# Reading the interface of a minibinder and a ricin B lectin domain

The binder covers a patch of β-strands and neighbouring loops on a ricin B lectin domain-containing protein from *Rhizoctonia solani*. This surface mixes nonpolar, polar and charged side chains and extends to the target's N-terminus. All structures and binding effects described here are computed predictions, and none has been measured.

Target sequence: MSHDLPTGVYRLKNVRTGTALDLWDGRSGPGTKVQGYQAHGGDNQKWILKWTGIGHEVTFQNLKSKTYIGAPGEIADNVQVVGTNKAVPFILVKAESGYILQVASNGKVLSVRGGESANETPVIFFYSNEADDQKWYFETV

Starting binder, 64 residues: RKVVKVTNVVDLEEVYDPETGHLIFLWMEEFLDEDGEVIKRKYIYYIVDDNGDLVLDKTEDEIL

The two are predicted to dock like this:
């Protein structure tokens, strides 16, 4: 099966804000916040997308920290996305512009809070609403 | 009445669409007010394209 986005390393840029998915300072401690931040080419803004072989599921591992996109606990609206040792499985959904990263277990998606482009704006889990702040362009690195 | 909570009903069903030959996934969101009553349902349809990738097809709102 050939995917438009094969397993590989990507930078993710939010469709609304133009900011990158960024692990704060690239730290490996569980609970390190995931945020929107201007793109700068650092490895903490690079993510290994891996197709797990289970259904349509993927995981994302930070290139610098080796931790995964995950949650600090229950995945619910407005919960800030963090780096964790336990990867959250996502389904990768192609939209008209970019991709939606949807939590496989409950349908919450990654969004830049409030659609704001300021550095260090939290990336949160939120219900799917097709807004551009829930969509991500993938750039090969 | 205002929305205070959105819950998801995981995969209502996975169906084969005989017209296109693609699998369709249906996902649903329920929007609840402060009394716990559902006031809107949003139905989200995905298709699996020829490359095996999920594509957002359409959404439909049901106002209750």
């Amino acid at each position: 099966m050939s995917h438009d986005l094969p397993t590989g390393v990507y930078r993710l840029k939010n469709v609304r804000t133009g900011t990158a998915l960024d692990l704060w300072d690239g730290r490996s401690g569980p609970g390190t916040k995931v945020q929107g931040y201007q793109a700068h080419g650092g490895d903490n803004q690079k993510w290994i997308l891996k197709w797990t072989g289970i259904g349509h599921e993927v995981t994302f591992q930070n290139l610098k920290s080796k931790t995964y996109i995950g949650a600090p606990g229950e995945i619910a609206d407005n919960v800030q996305v963090v780096g964790t040792n336990k990867a959250v499985p996502f389904i990768l959904v192609k939209a008209e512009s970019g991709y939606i990263l949807q939590v496989a277990s409950n349908g919450k998606v990654l969004s830049v809070r409030g659609g704001e482009s300021a550095n260090e704006t939290p990336v949160i889990f939120f219900y799917s609403n097709e807004a551009d702040d829930q969509k991500w362009y993938f750039e090969t690195v | 009445r205002k929305v205070v909570k959105v819950t998801n009903v995981v995969d209502l069903e996975e169906v084969y669409d005989p017209e296109t030959g693609h699998l369709i996934f249906l996902w649903m969101e329920e929007f609840l007010d402060e009394d716990g009553e559902v006031i809107k349902r949003k139905y989200i349809y995905y298709i699996v394209d020829d490359n095996g990738d999920l594509v957002l097809d359409k959404t439909e709102d049901e106002i209750l």

On the target, the strands present Ile91, Val93, Lys94, Gln102, Gly107 and Lys108, while the loops supply His3, Asp4, His56, Asn106 and the stretch from Tyr127 to Glu130. Every mutation is in the binder, and each mutant is compared with the parent sequence, meaning the best design up to that point.

## Mutant 1: E29Q

If the parent sequence acquires E29Q, which way does binding move?

Prediction: Probably nowhere; it stays about flat.

Glu29, on binder strand 3, rests against target Tyr127 and Ser128 and hydrogen-bonds to the Ser128 backbone. Glutamine loses that packing but keeps the bond, suggesting that the negative charge is dispensable. The parent sequence retains Glu29.

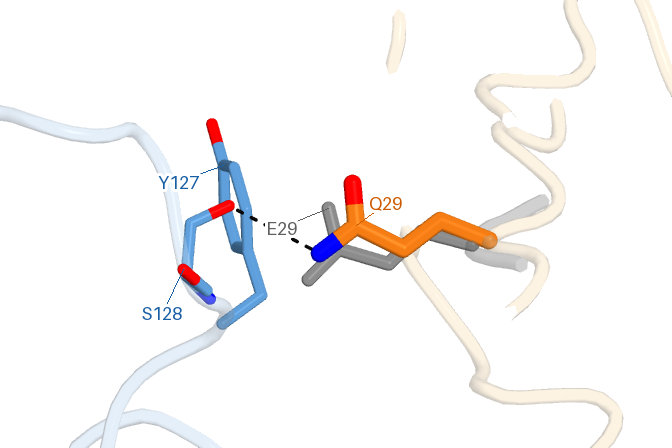
E29Q beside target Tyr127 and Ser128, with the old side chain gray, the new one orange and target residues blue. Dashes in these pictures mark polar contacts in a single prediction; the description keeps to bonds found in a majority of the models.

## Mutant 2: F31Q

How does the F31Q mutant bind compared with the parent sequence?

Prediction: It is expected to bind far more weakly.

Phe31, on binder strand 3, lies against target Tyr127, which glutamine hardly reaches. Binder Glu29 also loses its bond to target Ser128, and binder Lys42 trades its salt bridge with target Glu130 for a bond to the Ser128 backbone. The aromatic contact may hold this whole region in place, and Phe31 stays.

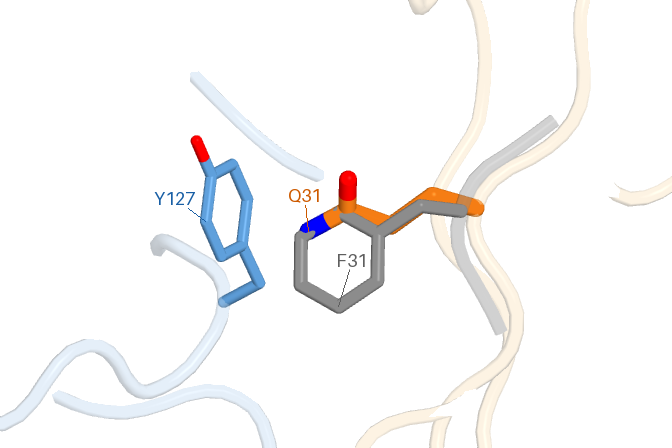
F31Q beside target Tyr127.

## Mutant 3: G52L

True or false: does G52L boost affinity for the target?

Prediction: False; computed affinity stays level.

Gly52, on binder strand 5, only grazes target Met1, His3 and His56. Leucine adds contact with Met1 and a backbone hydrogen bond to His56, but binder Val48 loses its packing against that histidine. These changes may offset each other, and Gly52 remains.

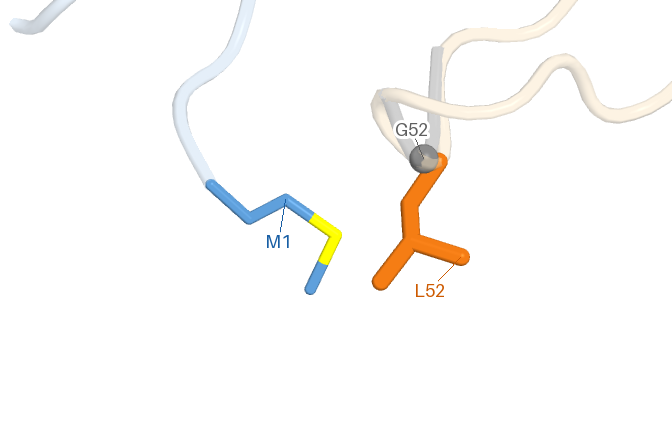
G52L beside target Met1.

## Mutant 4: N51Q

What is the call on N51Q: keep, cut or indifferent?

Prediction: Indifferent; modelled binding is flat.

Asn51, in a binder loop, hydrogen-bonds to target Asp4. The longer glutamine gives up this bond and merely brushes the target's N-terminal residues and Lys94, so the bond appears to be worth little. The parent sequence is unchanged.

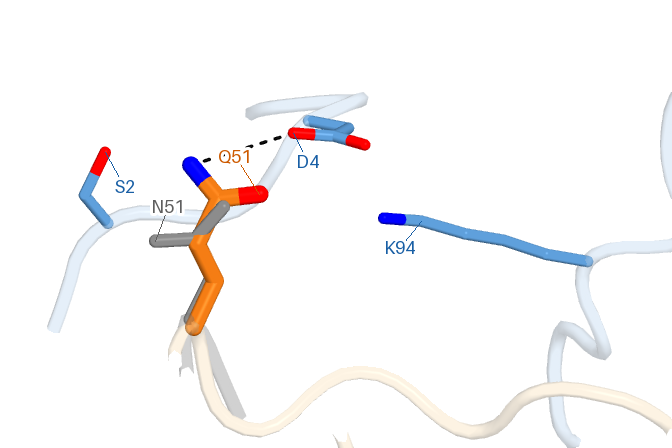
N51Q with target Ser2, Asp4 and Lys94.

## Mutant 5: K42H

Suppose K42H is introduced. What happens to binding?

Prediction: It likely improves.

Lys42, on binder strand 4, forms a salt bridge with target Glu130. Histidine instead hydrogen-bonds to that glutamate and packs against it. A compact ring may fit here better than a flexible charged chain. Elsewhere, binder Val10 gains contact with target Asn106, while binder Val48 loosens from target His56. K42H joins the parent sequence.

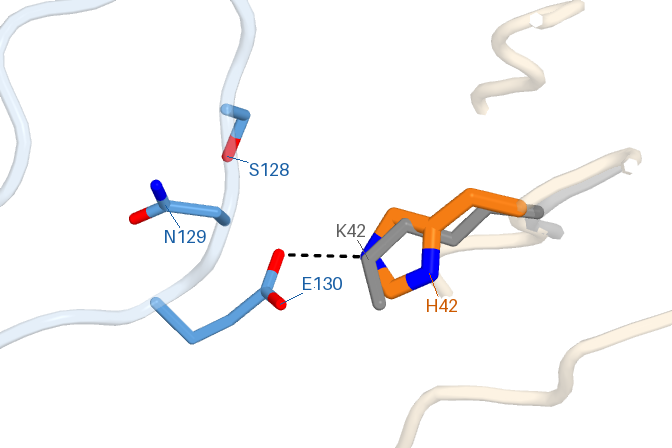
K42H with target Ser128, Asn129 and Glu130.

## Mutant 6: E29G

In brief, what does E29G mean for binding?

Prediction: Greatly reduced binding is expected.

Binder Glu29 touches target Ser128 and bonds to its backbone, whereas glycine makes no lasting target contact. Binder Tyr46 also stops packing against target Gln102. Since glutamine is tolerated here, the likely need is for a side chain that can reach and bond to the loop. Glu29 stays.

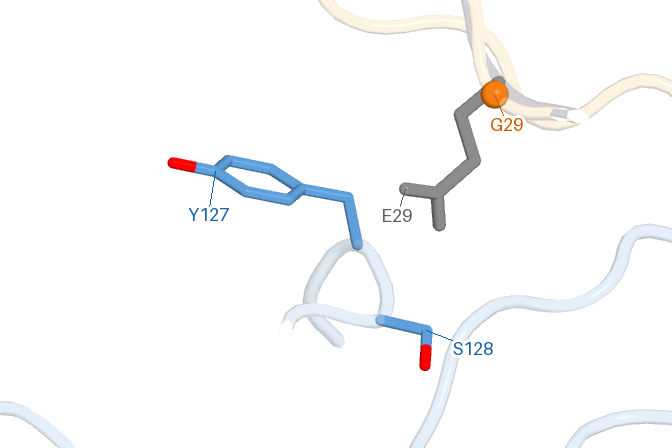
E29G beside target Tyr127 and Ser128.

## Mutant 7: D11L and V48T

If the parent sequence acquires both D11L and V48T, which way does binding move?

Prediction: Upward, most likely.

Position 11, on binder strand 2, has no persistent target contact as either aspartate or leucine. Position 48, on strand 4, skims target His56 as either valine or threonine. Binder Asn8 loses its bond to target Lys108, and binder Val10 and Trp27 lose contact with target Asn106. These contacts do not explain the gain, and neither mutation can be credited alone. Both are carried forward.

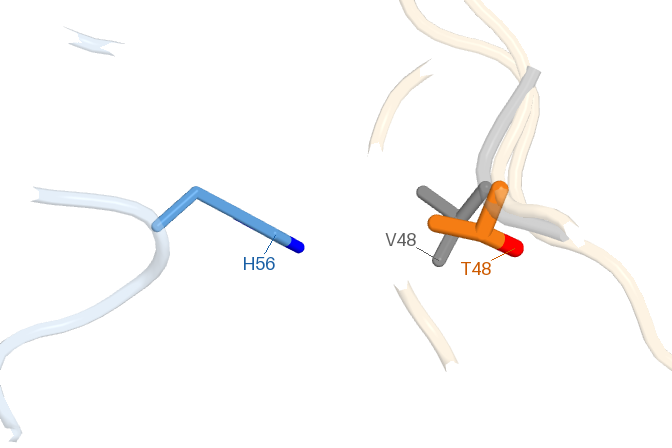
V48T beside target His56.

## Mutant 8: L23T

How does the L23T mutant bind compared with the parent sequence?

Prediction: It is expected to bind more tightly.

On binder strand 3, leucine gives way to the smaller, more polar threonine. Neither holds a contact with the target, so the interface offers no explanation. Threonine generally suits β-strands and might help the binder's own fold. L23T joins the parent sequence.

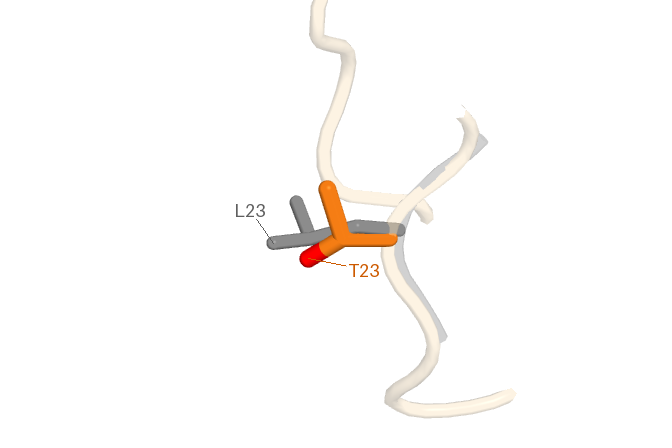
L23T, with no target residue close enough to be drawn.

## Mutant 9: E29R

True or false: does E29R raise affinity for the target?

Prediction: False; computed affinity drops sharply.

Arginine keeps both of binder Glu29's contacts with target Ser128 and adds packing against Tyr127. However, binder Val6 and Thr7 lose their backbone bonds to target Lys108, and binder Trp27 leaves target Ile91. The Ser128 bond is evidently not sufficient: a longer, positively charged side chain may shift the binder away from other contacts. Glu29 is retained.

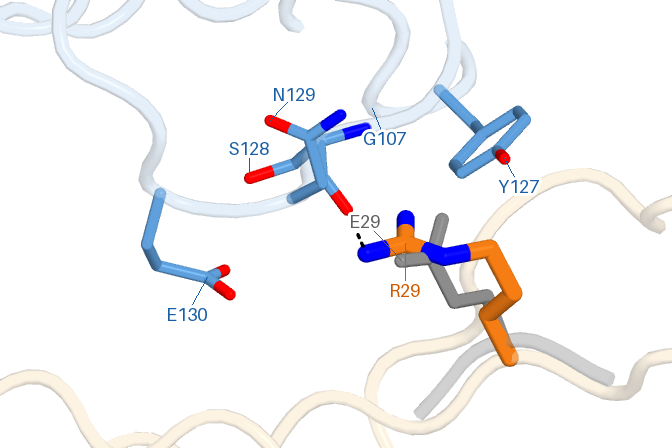
E29R with target Gly107, Tyr127, Ser128, Asn129 and Glu130.

## Mutant 10: L56H

Keep, cut or indifferent: where does L56H fall?

Prediction: Cut; modelled binding becomes far worse.

Leu56, on binder strand 5, pairs backbone to backbone with target Lys94 and leans against target Glu130. The histidine mutant cannot be placed reliably on the target, so its contacts are unknown. One possibility is that a polar ring fits poorly here and disturbs the strand pairing. Leu56 stays.

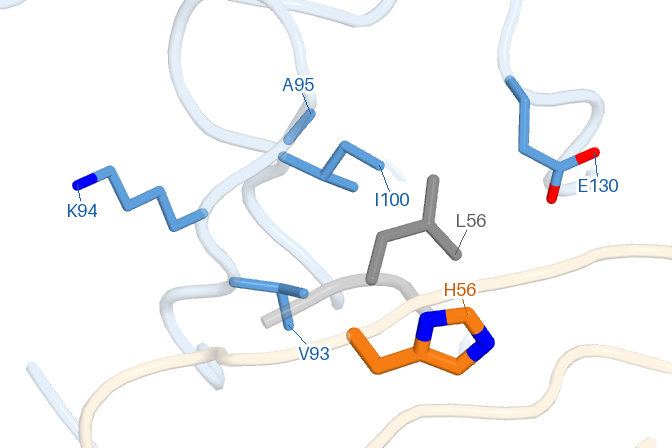
L56H laid onto the parent sequence's pose, with target Val93, Lys94, Ala95, Ile100 and Glu130.

## Mutant 11: W27M

Suppose the binder takes on W27M. What happens to binding?

Prediction: It likely strengthens.

Trp27, on binder strand 3, contacts target Ile91, while methionine has no stable target partner. Losing a contact does not account for the improvement, though a slimmer, flexible side chain may let the surrounding surfaces settle together. W27M is carried forward.

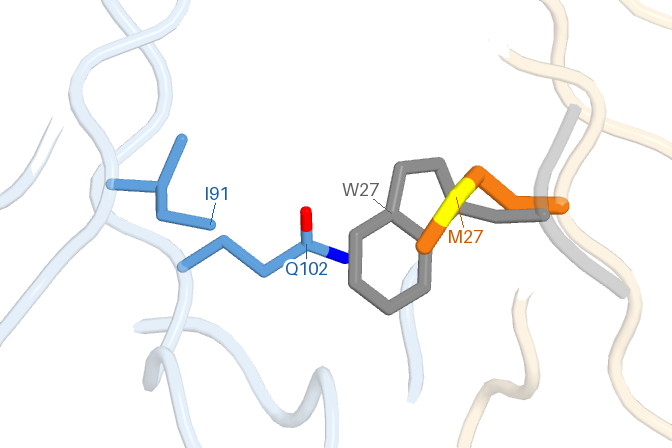
W27M with target Ile91 and Gln102.

## Mutant 12: V55K

In short, how does V55K affect binding?

Prediction: Essentially unaltered binding is expected.

Val55, on binder strand 5, makes only glancing contact with target Val93 and Lys94. Lysine lies against Lys94, but any benefit from that packing may be offset by bringing two positive charges near each other. Val55 remains.

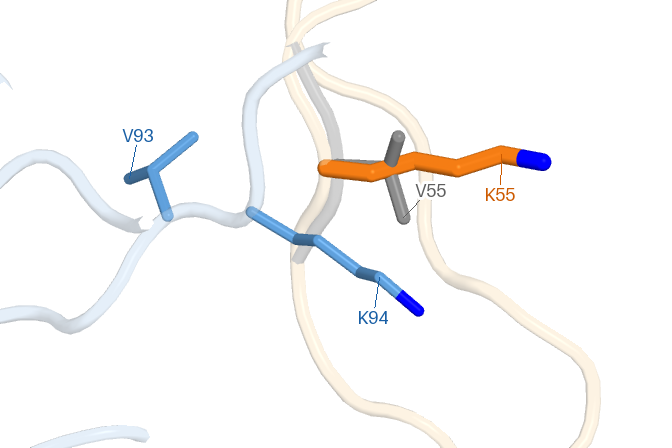
V55K beside target Val93 and Lys94.

## Mutant 13: N51D

If N51D enters the parent sequence, which way does binding move?

Prediction: Probably neither up nor down.

In this parent sequence, binder Asn51 only brushes target Ser2. Aspartate places a negative charge near target Asp4, with no apparent cost. Together with N51Q, this suggests that the loop position has little influence. Asn51 is retained.

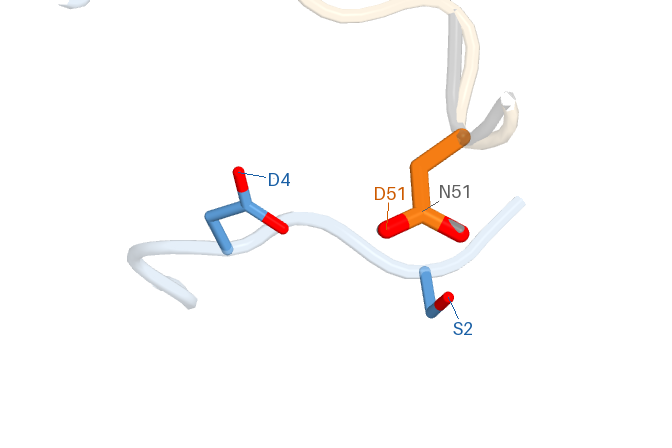
N51D with target Ser2 and Asp4.

## Mutant 14: V55R

How does binding of the V55R mutant compare with that of the parent sequence?

Prediction: It is expected to bind about as well.

Like lysine, arginine turns the light touch of binder Val55 into packing against target Lys94. Neither substitution helps, which suggests that extra side-chain contact here adds little to the backbone pairing on either side. Val55 stays.

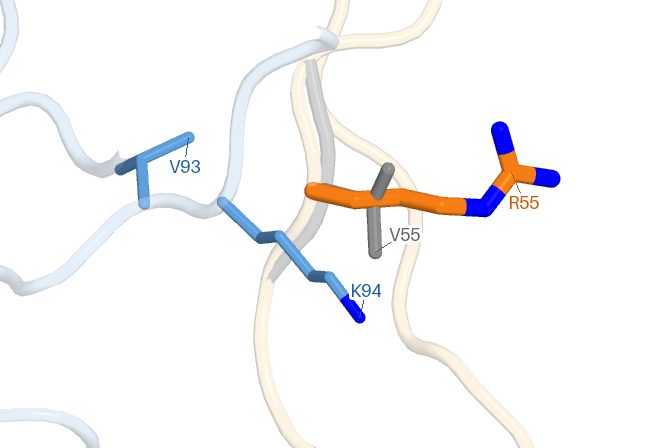
V55R beside target Val93 and Lys94.

## Mutant 15: V9M

True or false: does V9M increase affinity for the target?

Prediction: False; computed affinity holds level.

Val9, in a binder loop, forms a backbone-to-backbone hydrogen bond with target Asn106 and sits against Gly107. Methionine preserves both contacts and also reaches target Gln102, but the added reach seems to bring no advantage. Val9 remains.

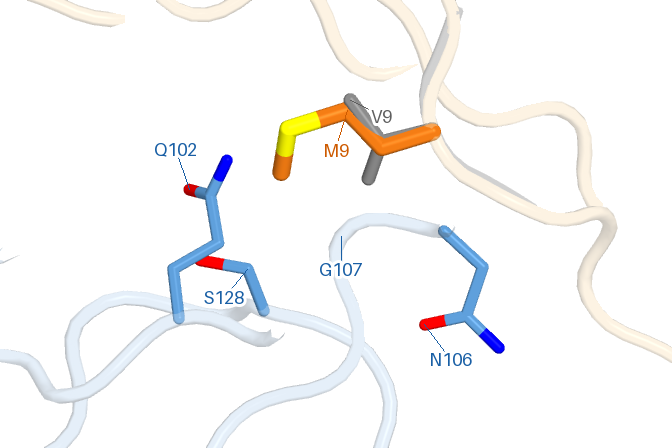
V9M with target Gln102, Asn106, Gly107 and Ser128.

## Mutant 16: N8F

What is the verdict on N8F: keep, cut or indifferent?

Prediction: Cut; modelled binding worsens.

Binder Asn8, in the same loop, rests on target Asn106. Phenylalanine covers both Asn106 and Gly107, but its neighbours let go: binder Thr7 loses its backbone bond to target Lys108, and binder Val9 loses its bond to Asn106 and its contact with Gly107. The bulky ring probably displaces the loop. Asn8 stays.

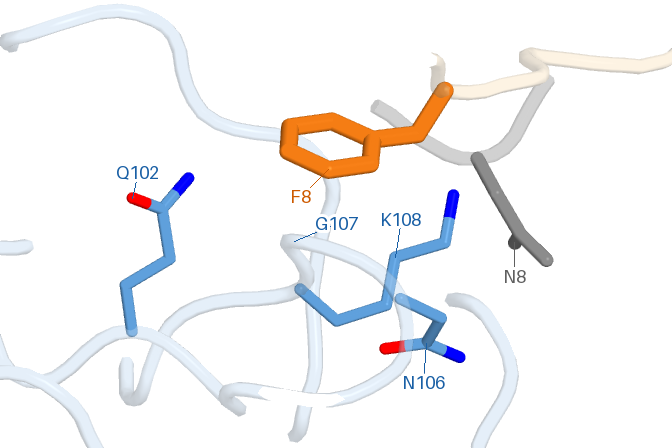
N8F with target Gln102, Asn106, Gly107 and Lys108.

## Mutant 17: V9I

Suppose V9I is introduced. How does binding respond?

Prediction: Probably with little change at all.

Isoleucine adds one carbon to binder Val9 and keeps the same backbone bond to target Asn106 and contact with Gly107. As with methionine, the backbone's placement seems to matter more than the size of the nonpolar side chain. The parent sequence keeps Val9.

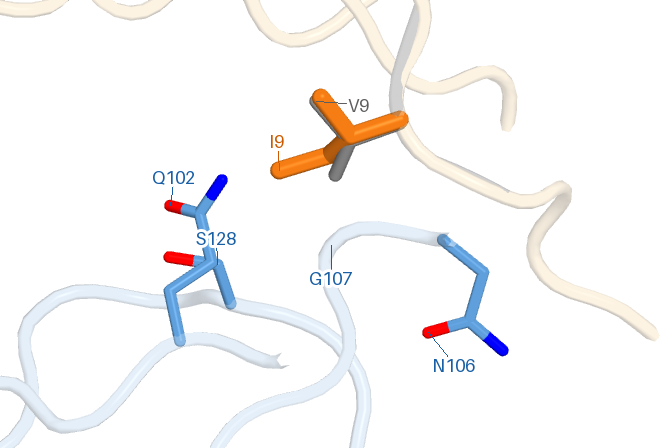
V9I with target Gln102, Asn106, Gly107 and Ser128.

## Mutant 18: N8T and D53M

In brief, what do N8T and D53M together do to binding?

Prediction: Reduced binding is expected.

At binder position 8, threonine replaces packing against target Asn106 with a bond to its backbone. On binder strand 5, Asp53 touches target His3 and hydrogen-bonds to it and to the Asp4 backbone; methionine trades these for packing against target Asp4, Trp51 and Tyr99.

Binder Leu11 and Val55 gain contacts, but binder Thr7 and Val9 lose the same backbone bonds as in N8F. Loop displacement is again plausible, although the two mutations' effects cannot be separated. Neither is carried forward.

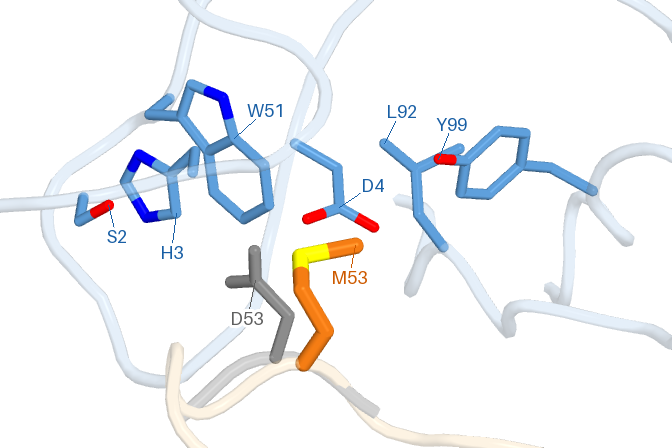
D53M with target Ser2, His3, Asp4, Trp51, Leu92 and Tyr99.

## The resulting design

The best design overall is mutant 11, which carries D11L, L23T, W27M, K42H and V48T. It is predicted to bind far better than the starting binder, and its interface is modelled with confidence.

Final sequence: RKVVKVTNVVLLEEVYDPETGHTIFLMMEEFLDEDGEVIKRHYIYYITDDNGDLVLDKTEDEIL

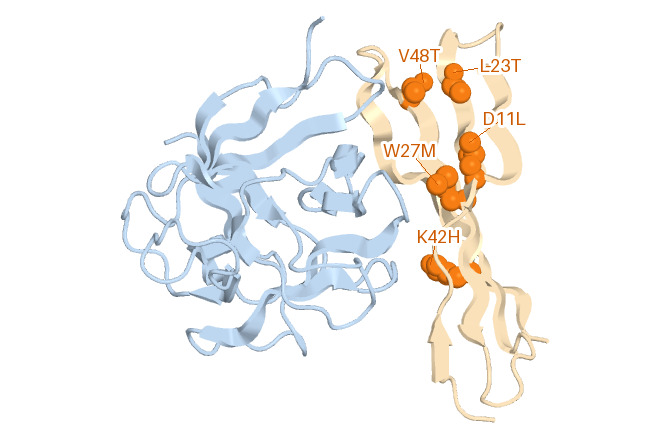
The final complex, with the target pale blue, the binder pale orange and side chains that differ from the start as orange spheres.

## What this target wants from a binder

The predictions favor a binder that preserves two sets of backbone hydrogen bonds. Binder Leu54 and Leu56 pair with target Lys94, while binder Val6, Thr7 and Val9 hold target Lys108 and Asn106. Binder Leu54 and Tyr46 also cover the patch around target Val93, though no mutant tests those two side chains.

Facing the target loop from Tyr127 to Glu130, the favored binder residues are an aromatic phenylalanine at 31, glutamate or glutamine at 29, and histidine at 42. Positions with little direct contact count too: the predictions prefer threonine at 23, methionine over tryptophan at 27, and Leu11 with Thr48 as a pair. Binder positions 9, 51, 52 and 55 accept the substitutions tried without benefit.

The predictions disfavor glycine or arginine at binder position 29, glutamine at 31, histidine in place of leucine at 56, a bulky ring at 8, and N8T combined with D53M. On this surface, they favor keeping the backbone bonds intact over adding side-chain contacts at their expense.